Engineer: The target is an HPt domain-containing protein from Novosphingobium: MSWSTVSDLEDKLAPLRQRFLERLRGNLPALLALREDLEDEIARMELIAAAHKIAGMAGTMGYPELGAAARMLEEGLVYRPGETTMSRADIDKLTDCIRALIGKD

The starting design is a 68-residue minibinder: SRIFDEDENREFYRDLRRIYPIIREDIRELRRAIRRSGPRERREAIRELKKLEKMLPNVRRSLRAVMN

The predicted pose of the binder on its target:
Amino acid sequence: MSWSTVSDLEDKLAPLRQRFLERLRGNLPALLALREDLEDEIARMELIAAAHKIAGMAGTMGYPELGAAARMLEEGLVYRPGETTMSRADIDKLTDCIRALIGKD
Amino acid sequence: SRIFDEDENREFYRDLRRIYPIIREDIRELRRAIRRSGPRERREAIRELKKLEKMLPNVRRSLRAVMN
């Protein structure tokens, strides 16, 4: 086994990571809009689905903080749906993580 | 309105499905190398092995999340 094998795996992951970041960038306006509609059940369901996917994908992409923020938002929306102040704070943490990642492009 | 496009989700799924067996093979090769290595090379190989062993469940989680 040589160190080049590890580098080859990163070469395969790097394009997926860039596509993931581009998807986060494109989704950011929608997340901000949904933040303002938390009383709407459809808006909550869209946020739950989005948070679920970000939480599931983030670890593979190398972004554990993003994953933790997404999981916290998803759990709050699922288990505490009436706590809109808390959910807005969770969204703010998630979008701050996203901004930090897309600003490094 | 969909935040994550289903066609792009399917592409991510296919790419991760291709990567998963490569990670498994790299883990096997690292384990073999660790058994043959001296102390310095072994420490670096173990560090890399732990990174890949964490990556495998992450990829499995991502495959589930993209399809659900």
């Amino acid at each position: 086994m040589s160190w080049s094998t590890v580098s080859d795996l990163e070469d395969k992951l790097a394009p997926l990571r860039q596509r993931f970041l581009e998807r986060l960038r494109g989704n950011l306006p929608a997340l901000l809009a949904l933040r303002e509609d938390l009383e709407d059940e459809i808006a909550r369901m869209e946020l739950i689905a989005a948070a679920h996917k970000i939480a599931g994908m983030a670890g593979t992409m190398g972004y554990p903080e993003l994953g933790a923020a997404a999981r916290m938002l998803e759990e709050g929306l699922v288990y505490r749906p009436g706590e809109t102040t808390m959910s807005r704070a969770d969204i703010d943490k998630l979008t701050d993580c996203i901004r930090a990642l897309i600003g490094k492009d | 309105s969909r935040i994550f496009d289903e066609d792009e989700n399917r592409e991510f799924y296919r790419d991760l499905r291709r990567i998963y067996p490569i990670i498994r093979e790299d883990i096997r090769e690292l384990r073999r190398a660790i058994r043959r290595s001296g102390p310095r090379e072994r420490r670096e190989a173990i560090r890399e092995l732990k990174k890949l062993e964490k990556m495998l469940p992450n990829v499995r989680r991502s495959l589930r999340a993209v399809m659900n």

Where does it sit?

Analyst: On a helical face of the target. The binder's opening loop lies near target N27 and A50, its first helix runs from target R23 to T5, and its second crosses target G56 to T60. Every structure and binding effect here is predicted by computation, not measured.

Engineer: Does the E11→F/F12→I/I22→G/L52→A mutant enhance binding?

Analyst: No, it reduces predicted binding. Binder F11 cannot keep glutamate's salt bridge to target R19, and binder D15 loses its bridge there too. I12 shifts from target L16 and F20 toward R23 and M57, while G22 has no side chain to rest on target K12. No single cause is isolated, and the starting design remains the best design so far.

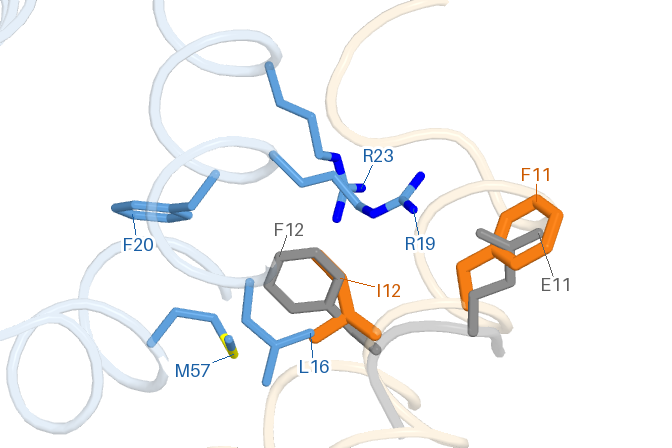
Binder F12→I and E11→F near target L16, R19, F20 and R23, with old side chains gray, new ones orange and target residues blue. These views use one predicted model apiece and draw its polar contacts as dashes; the text follows the consensus of the predictions, so the two can differ.

Engineer: Would N9→H/L16→I tighten or loosen the grip?

Analyst: Loosen it greatly, by prediction. Binder position 9 trades a hydrogen bond to target R23 for contact with K53. Binder position 16 leaves the target's L16 for M61, perhaps because isoleucine branches nearer the backbone and fits differently.

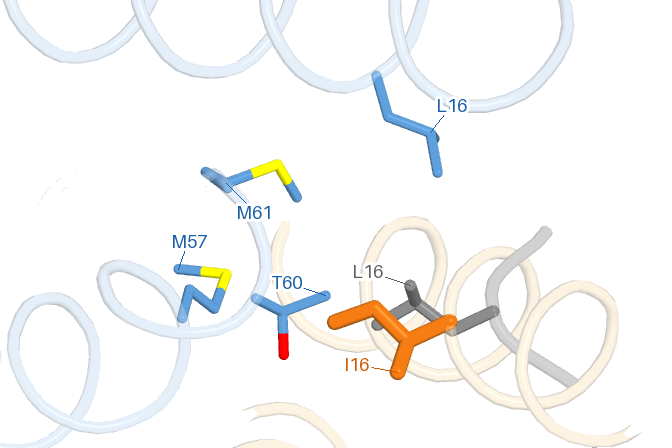
Binder L16→I beside target L16, M57, T60 and M61.

Engineer: Would you expect E8→D/L30→N/A65→L to help the binder engage?

Analyst: No, modelled engagement seems unaffected, so these are not kept. Binder D8 preserves the charge and the salt bridge to target R23, and position 30 has no stable contact either way. L65 reaches beyond target G56 to H52, K53 and M57, without net benefit.

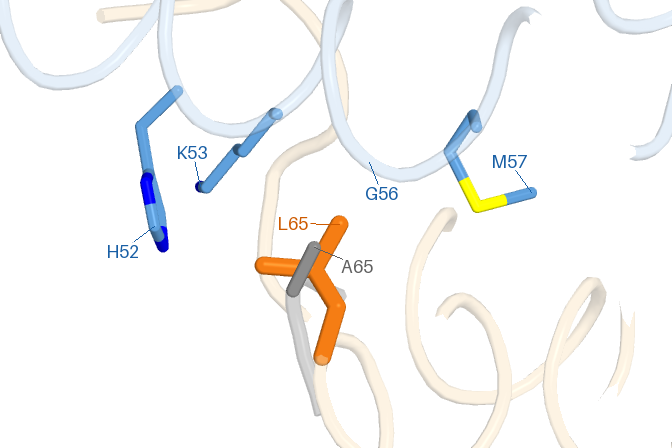
Binder A65→L beside target H52, K53, G56 and M57.

Engineer: Is F4→H/E8→L/I19→Q likely to hurt the interaction?

Analyst: Yes, it is predicted to hurt badly. Binder F4 nestles among target R23, A50, K53 and I54, whereas the more polar histidine makes only backbone hydrogen bonds, to R23 and N27. L8 still touches target R23 but cannot pair with its charge, and Q19 stays on target K12 while adding L9. Losing the ring's packing is a plausible cause.

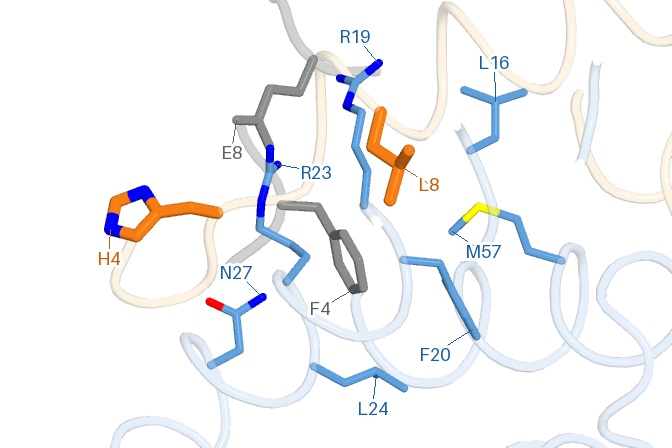
Binder F4→H and E8→L near target R19, F20, R23 and N27.

Engineer: Does I3→T/N9→Y/E44→W/E48→W hold on more tightly?

Analyst: Seemingly not; its computed grip loosens sharply. Binder I3 lies against target N27, A30, L31 and A50, but the smaller, polar threonine offers just a backbone hydrogen bond to N27. Y9 abandons target R23 for M57. The tryptophans touch target W3 and V6, apparently without making up the difference.

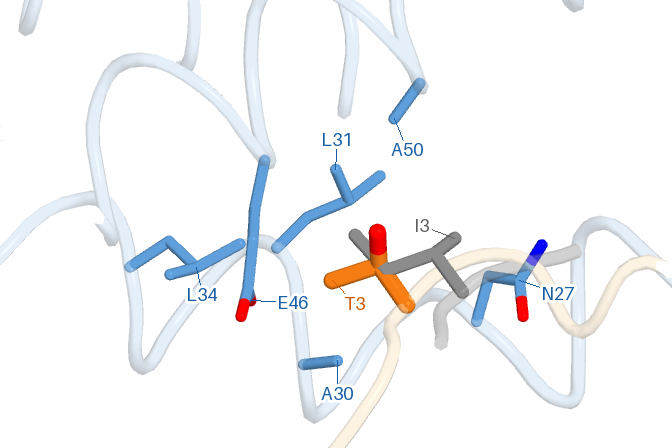
Binder I3→T near target N27, A30, L31 and A50.

Engineer: In the model, does I3→V/E8→R/E11→Q tighten or loosen the complex?

Analyst: It loosens it severely, and the binder cannot be placed reliably. Chemistry suggests why: both glutamates that pair with target R19 and R23 are gone, and binder R8 would bring positive charge toward R23. Valine also shortens the nonpolar side chain at position 3.

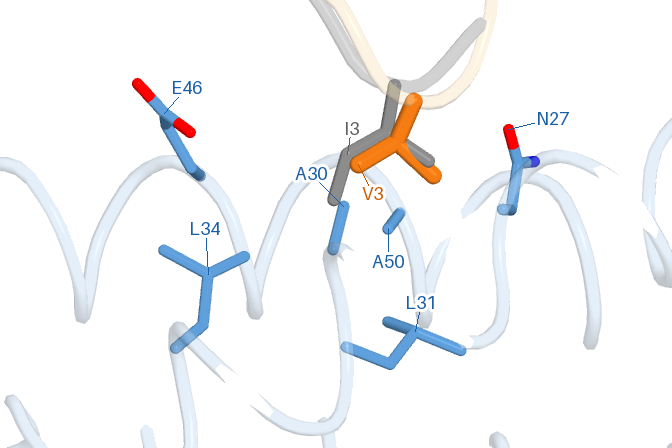
Binder I3→V near target N27, A30, L31 and A50.

Engineer: Does E8→Q/D26→V enhance binding?

Analyst: No, predicted binding is about the same, so the starting design stays. Binder Q8 replaces the salt bridge to target R23 with a hydrogen bond, suggesting that a neutral polar partner can serve there. V26 keeps contact with target T5 and adds V6.

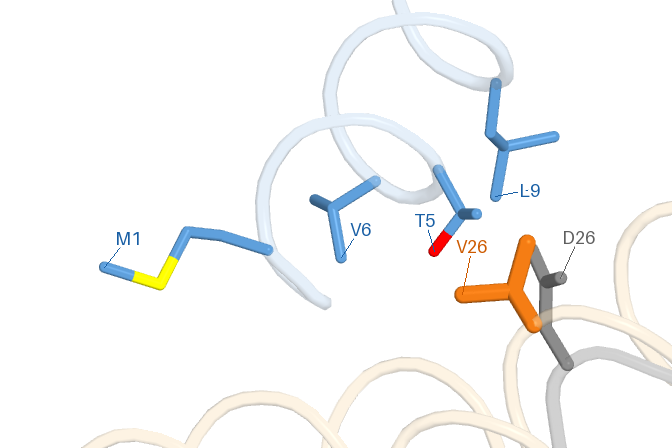
Binder D26→V near target T5, V6 and L9.

Engineer: Would F4→W/E8→Y/V59→N tighten or loosen the grip?

Analyst: Loosen it drastically in the prediction, which offers no dependable placement. Two bulky rings may crowd target R23, and tyrosine gives up the salt bridge. Binder V59 bonds to target T60 through its backbone, so asparagine's role is unclear.

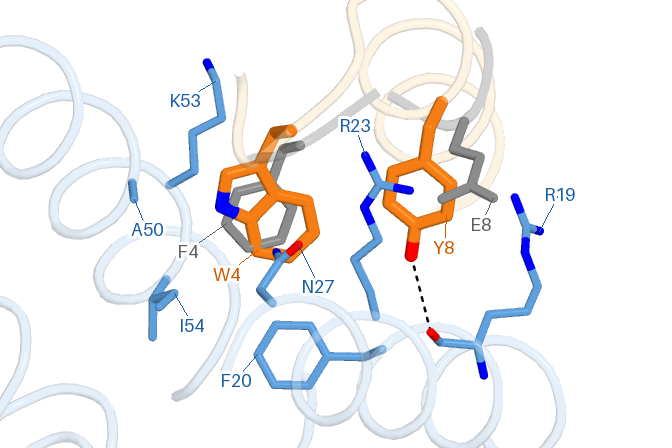
Binder F4→W and E8→Y near target R23, A50, K53 and I54.

Engineer: Would you expect A65→Q/V66→A/N68→L to help engagement?

Analyst: No, it is expected to hinder it greatly. Binder Q65 hydrogen-bonds to the backbone of target G56 in place of alanine's packing, and A66 no longer reaches target M57. Position 68 loses only marginal contact. This helix end may need nonpolar packing, though binder E11 and F12 also lose contacts with target R19.

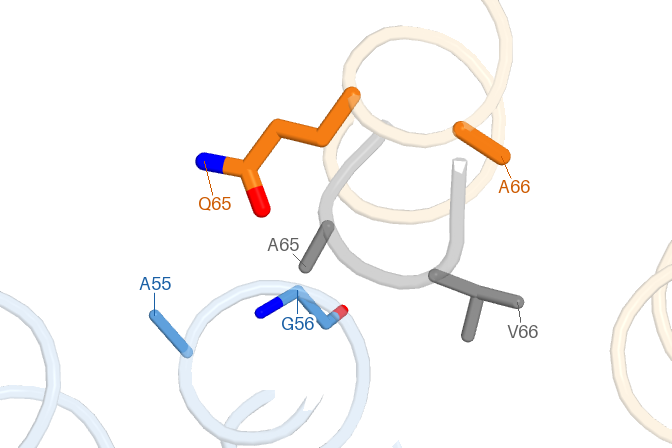
Binder A65→Q and V66→A near target A55 and G56, with the old binder laid onto the new pose.

Engineer: Is D15→F/E44→M likely to hurt the interaction?

Analyst: Yes, the predicted harm is large. Binder F15 spreads over target K12, L13 and L16 but sacrifices the salt bridge to R19. Binder I19 and I22 come off target K12, and M55 off L13, so the ring may displace useful neighbours. Position 44 stays clear of the target.

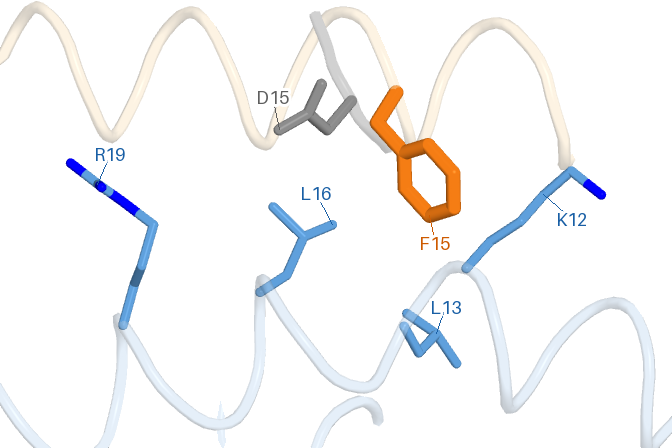
Binder D15→F beside target K12, L13, L16 and R19.

Engineer: Does E29→Q/S62→I hold on more tightly?

Analyst: Seemingly not; the modelled grip is far weaker, with no trustworthy arrangement. Binder S62 fits against target M57 and hydrogen-bonds to T60 and the backbone of G56. Isoleucine is bulkier and has no hydroxyl, making it the likelier culprit, since binder E29 has no lasting contact in the starting design.

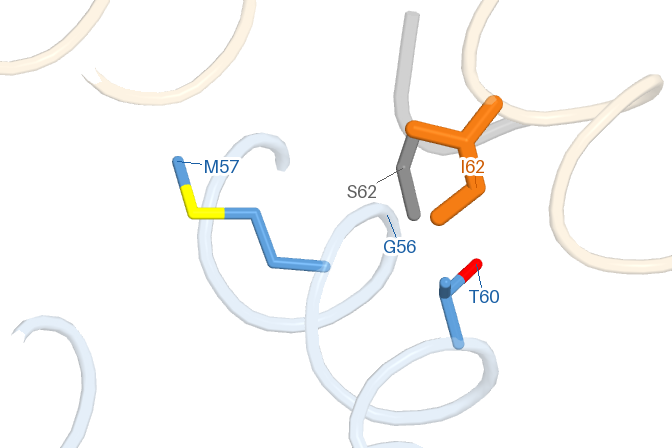
Binder S62→I beside target G56, M57 and T60.

Engineer: In the model, does I3→A/F12→R/L16→A/S62→A tighten or loosen the complex?

Analyst: It loosens it greatly, leaving the binder's position uncertain. The alanines strip away nonpolar bulk and the serine hydroxyl, while binder R12 would put positive charge near target R19. Any of these could contribute.

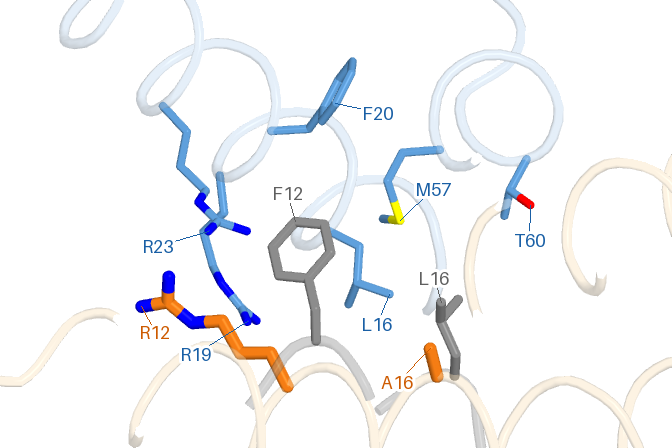
Binder F12→R and L16→A near target L16, R19, F20 and M57, with the mutant laid onto the earlier design's pose.

Engineer: Does F12→V/A65→V enhance binding?

Analyst: Yes, it enhances predicted binding and becomes the best design so far. Binder V65 extends from target G56 to H52 and K53, with a backbone hydrogen bond to K53. V12 only grazes target R19, R23 and M57, so the phenylalanine ring appears dispensable. Compact packing at 65 may help, but leucine also adds contacts there in a mutant that gains nothing, so neither valine can take sole credit.

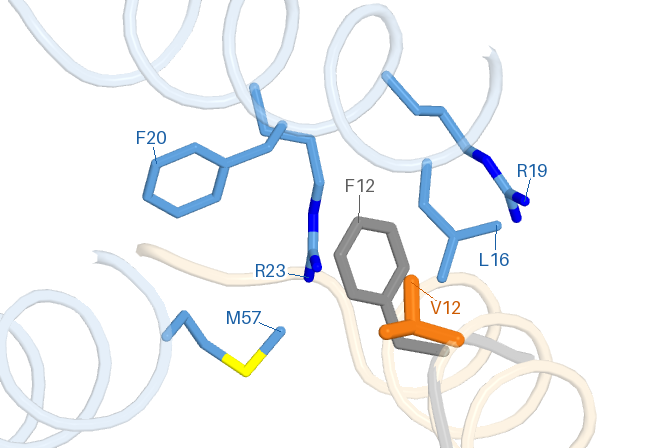
Binder F12→V near target L16, R19, F20, R23 and M57.

Engineer: Would I3→L/N9→S/E11→Q/L30→A tighten or loosen that new design's grip?

Analyst: Loosen it, according to the prediction. Binder L3 retains target N27 and A50, loses A30 and adds a backbone hydrogen bond to N27. S9 and Q11 give up the hydrogen bond to target R23 and the salt bridge to R19. Binder L30, by now lying on target W3 and V6, keeps only W3 as alanine. These losses may add up.

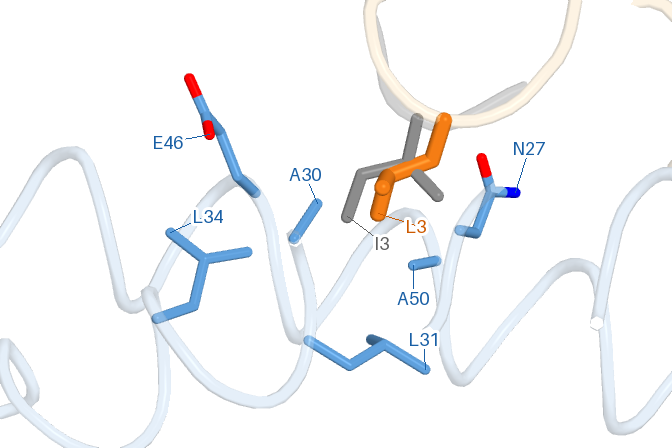
Binder I3→L near target N27, A30, L31 and A50.

Engineer: Would you expect I3→L/D5→P/R61→E/N68→S to help engagement?

Analyst: Yes, it is predicted to help, and it becomes the best design so far. Binder L3 makes the same contacts as in the previous mutant, so leucine is evidently tolerated. S68 gains a backbone hydrogen bond to target K53, while P5 loses one to R23 and E61 mostly withdraws from G56. Proline may stiffen the loop, but the contacts alone do not explain the gain.

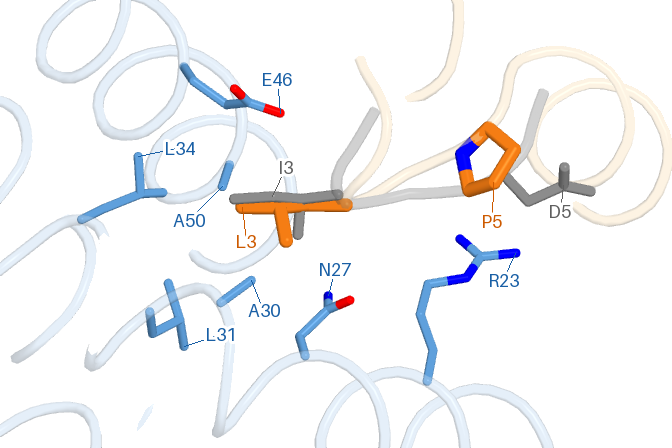
Binder I3→L and D5→P near target R23, N27, A30 and A50.

Engineer: Is R2→P/I23→V/D26→A likely to hurt the interaction?

Analyst: No, the model says it helps, making this the best design so far. Binder V23 stays on target L9, and P2 loses only a faint contact with target E46. A26 trades a hydrogen bond to target T5 for packing on both T5 and V6. Smaller side chains may let the helix settle closer: binder E25 now meets target T5, and E29 touches target W3 and hydrogen-bonds to the backbone of S4.

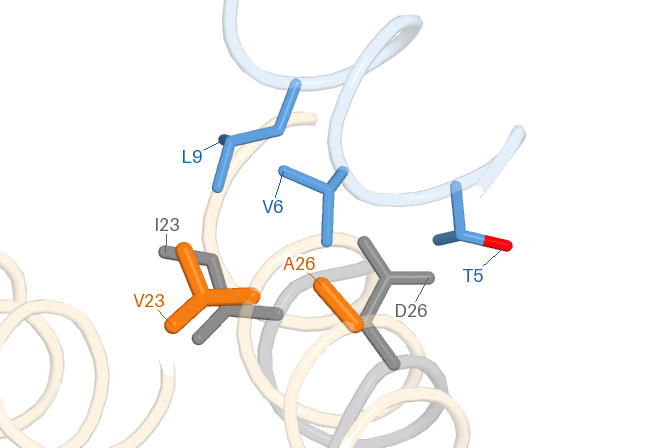
Binder D26→A and I23→V beside target T5, V6 and L9.

Engineer: Does S1→A/L3→Q/F4→M/L30→I hold on more tightly?

Analyst: Seemingly not; its predicted grip loosens greatly. Neither binder Q3 nor M4 keeps a stable contact, leaving target N27, A50 and I54 without those partners. I30 still covers target W3 and V6, and position 1 remains free, which points to the loop's release as the likely cause.

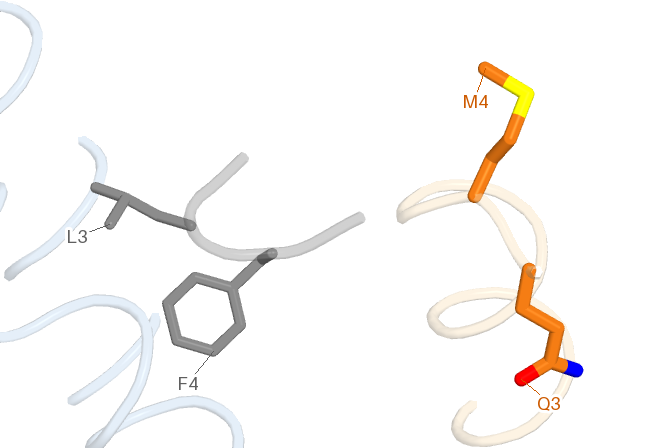
Binder L3→Q and F4→M, with the old binder laid onto the new pose and no target residue close enough to draw.

Engineer: In the model, does F4→Y/L30→E/K51→L/V65→I tighten or loosen the complex?

Analyst: It loosens it greatly. Binder Y4 keeps target R23 and K53 but loses A50 and I54, perhaps because its hydroxyl suits that nonpolar patch poorly. Charged E30 comes off target W3 and V6. I65 preserves valine's contacts and position 51 has none, so positions 4 and 30 are the stronger suspects.

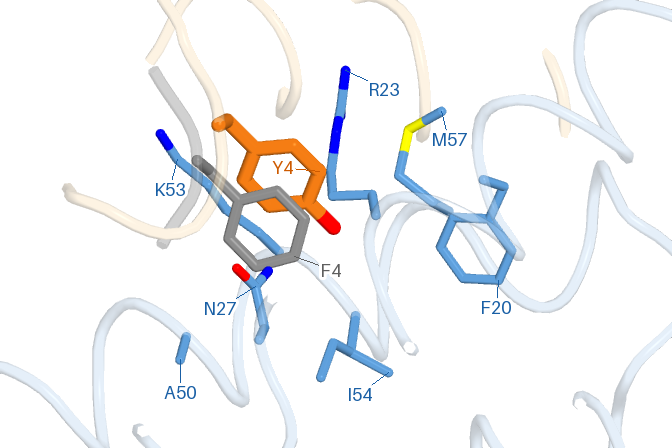
Binder F4→Y near target R23, A50, K53 and I54.

Engineer: Which design is best overall?

Analyst: The one carrying R2→P/I3→L/D5→P/F12→V/I23→V/D26→A/R61→E/A65→V/N68→S. It is predicted to bind far better than the starting design, with a confidently modelled interface.

Its sequence is: SPLFPEDENREVYRDLRRIYPIVREAIRELRRAIRRSGPRERREAIRELKKLEKMLPNVRESLRVVMS

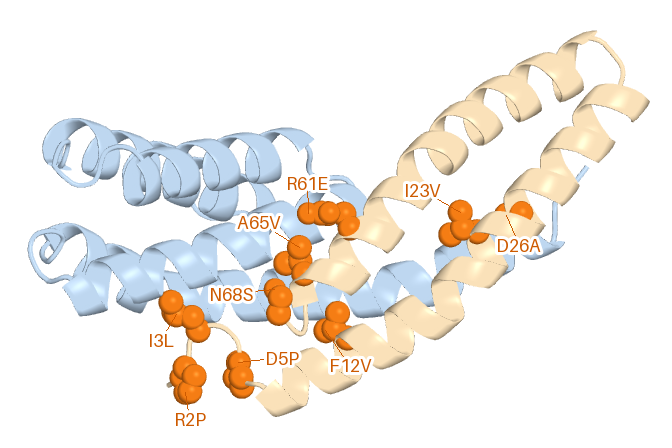
The final complex, with the target pale blue, the binder pale orange and side chains that differ from the start as orange spheres.

Engineer: What does this target want from a binder?

Analyst: The predictions favor a nonpolar anchor in the binder's loop: leucine or isoleucine at 3 against target N27 and A50, and phenylalanine at 4 against target A50 and I54. Along the first helix, they favor an acid or glutamine at 8 for target R23, aspartate at 15 for target R19, and aliphatic side chains at 12, 16, 19, 22 and 23 over target M57, L16, K12 and L9. Small A26, hydrogen-bonding E29 and nonpolar L30 suit the stretch from target W3 to V6. On the second helix, they favor serine at 62 for target G56 and T60, with valines at 65 and 66 over target H52 to M57.

They disfavor polar residues at binder position 3, replacing F4, positive charge facing the target's arginines, bulk at 15 or 62, and trimming V66. Because every mutant combines substitutions, each of these preferences is an inference.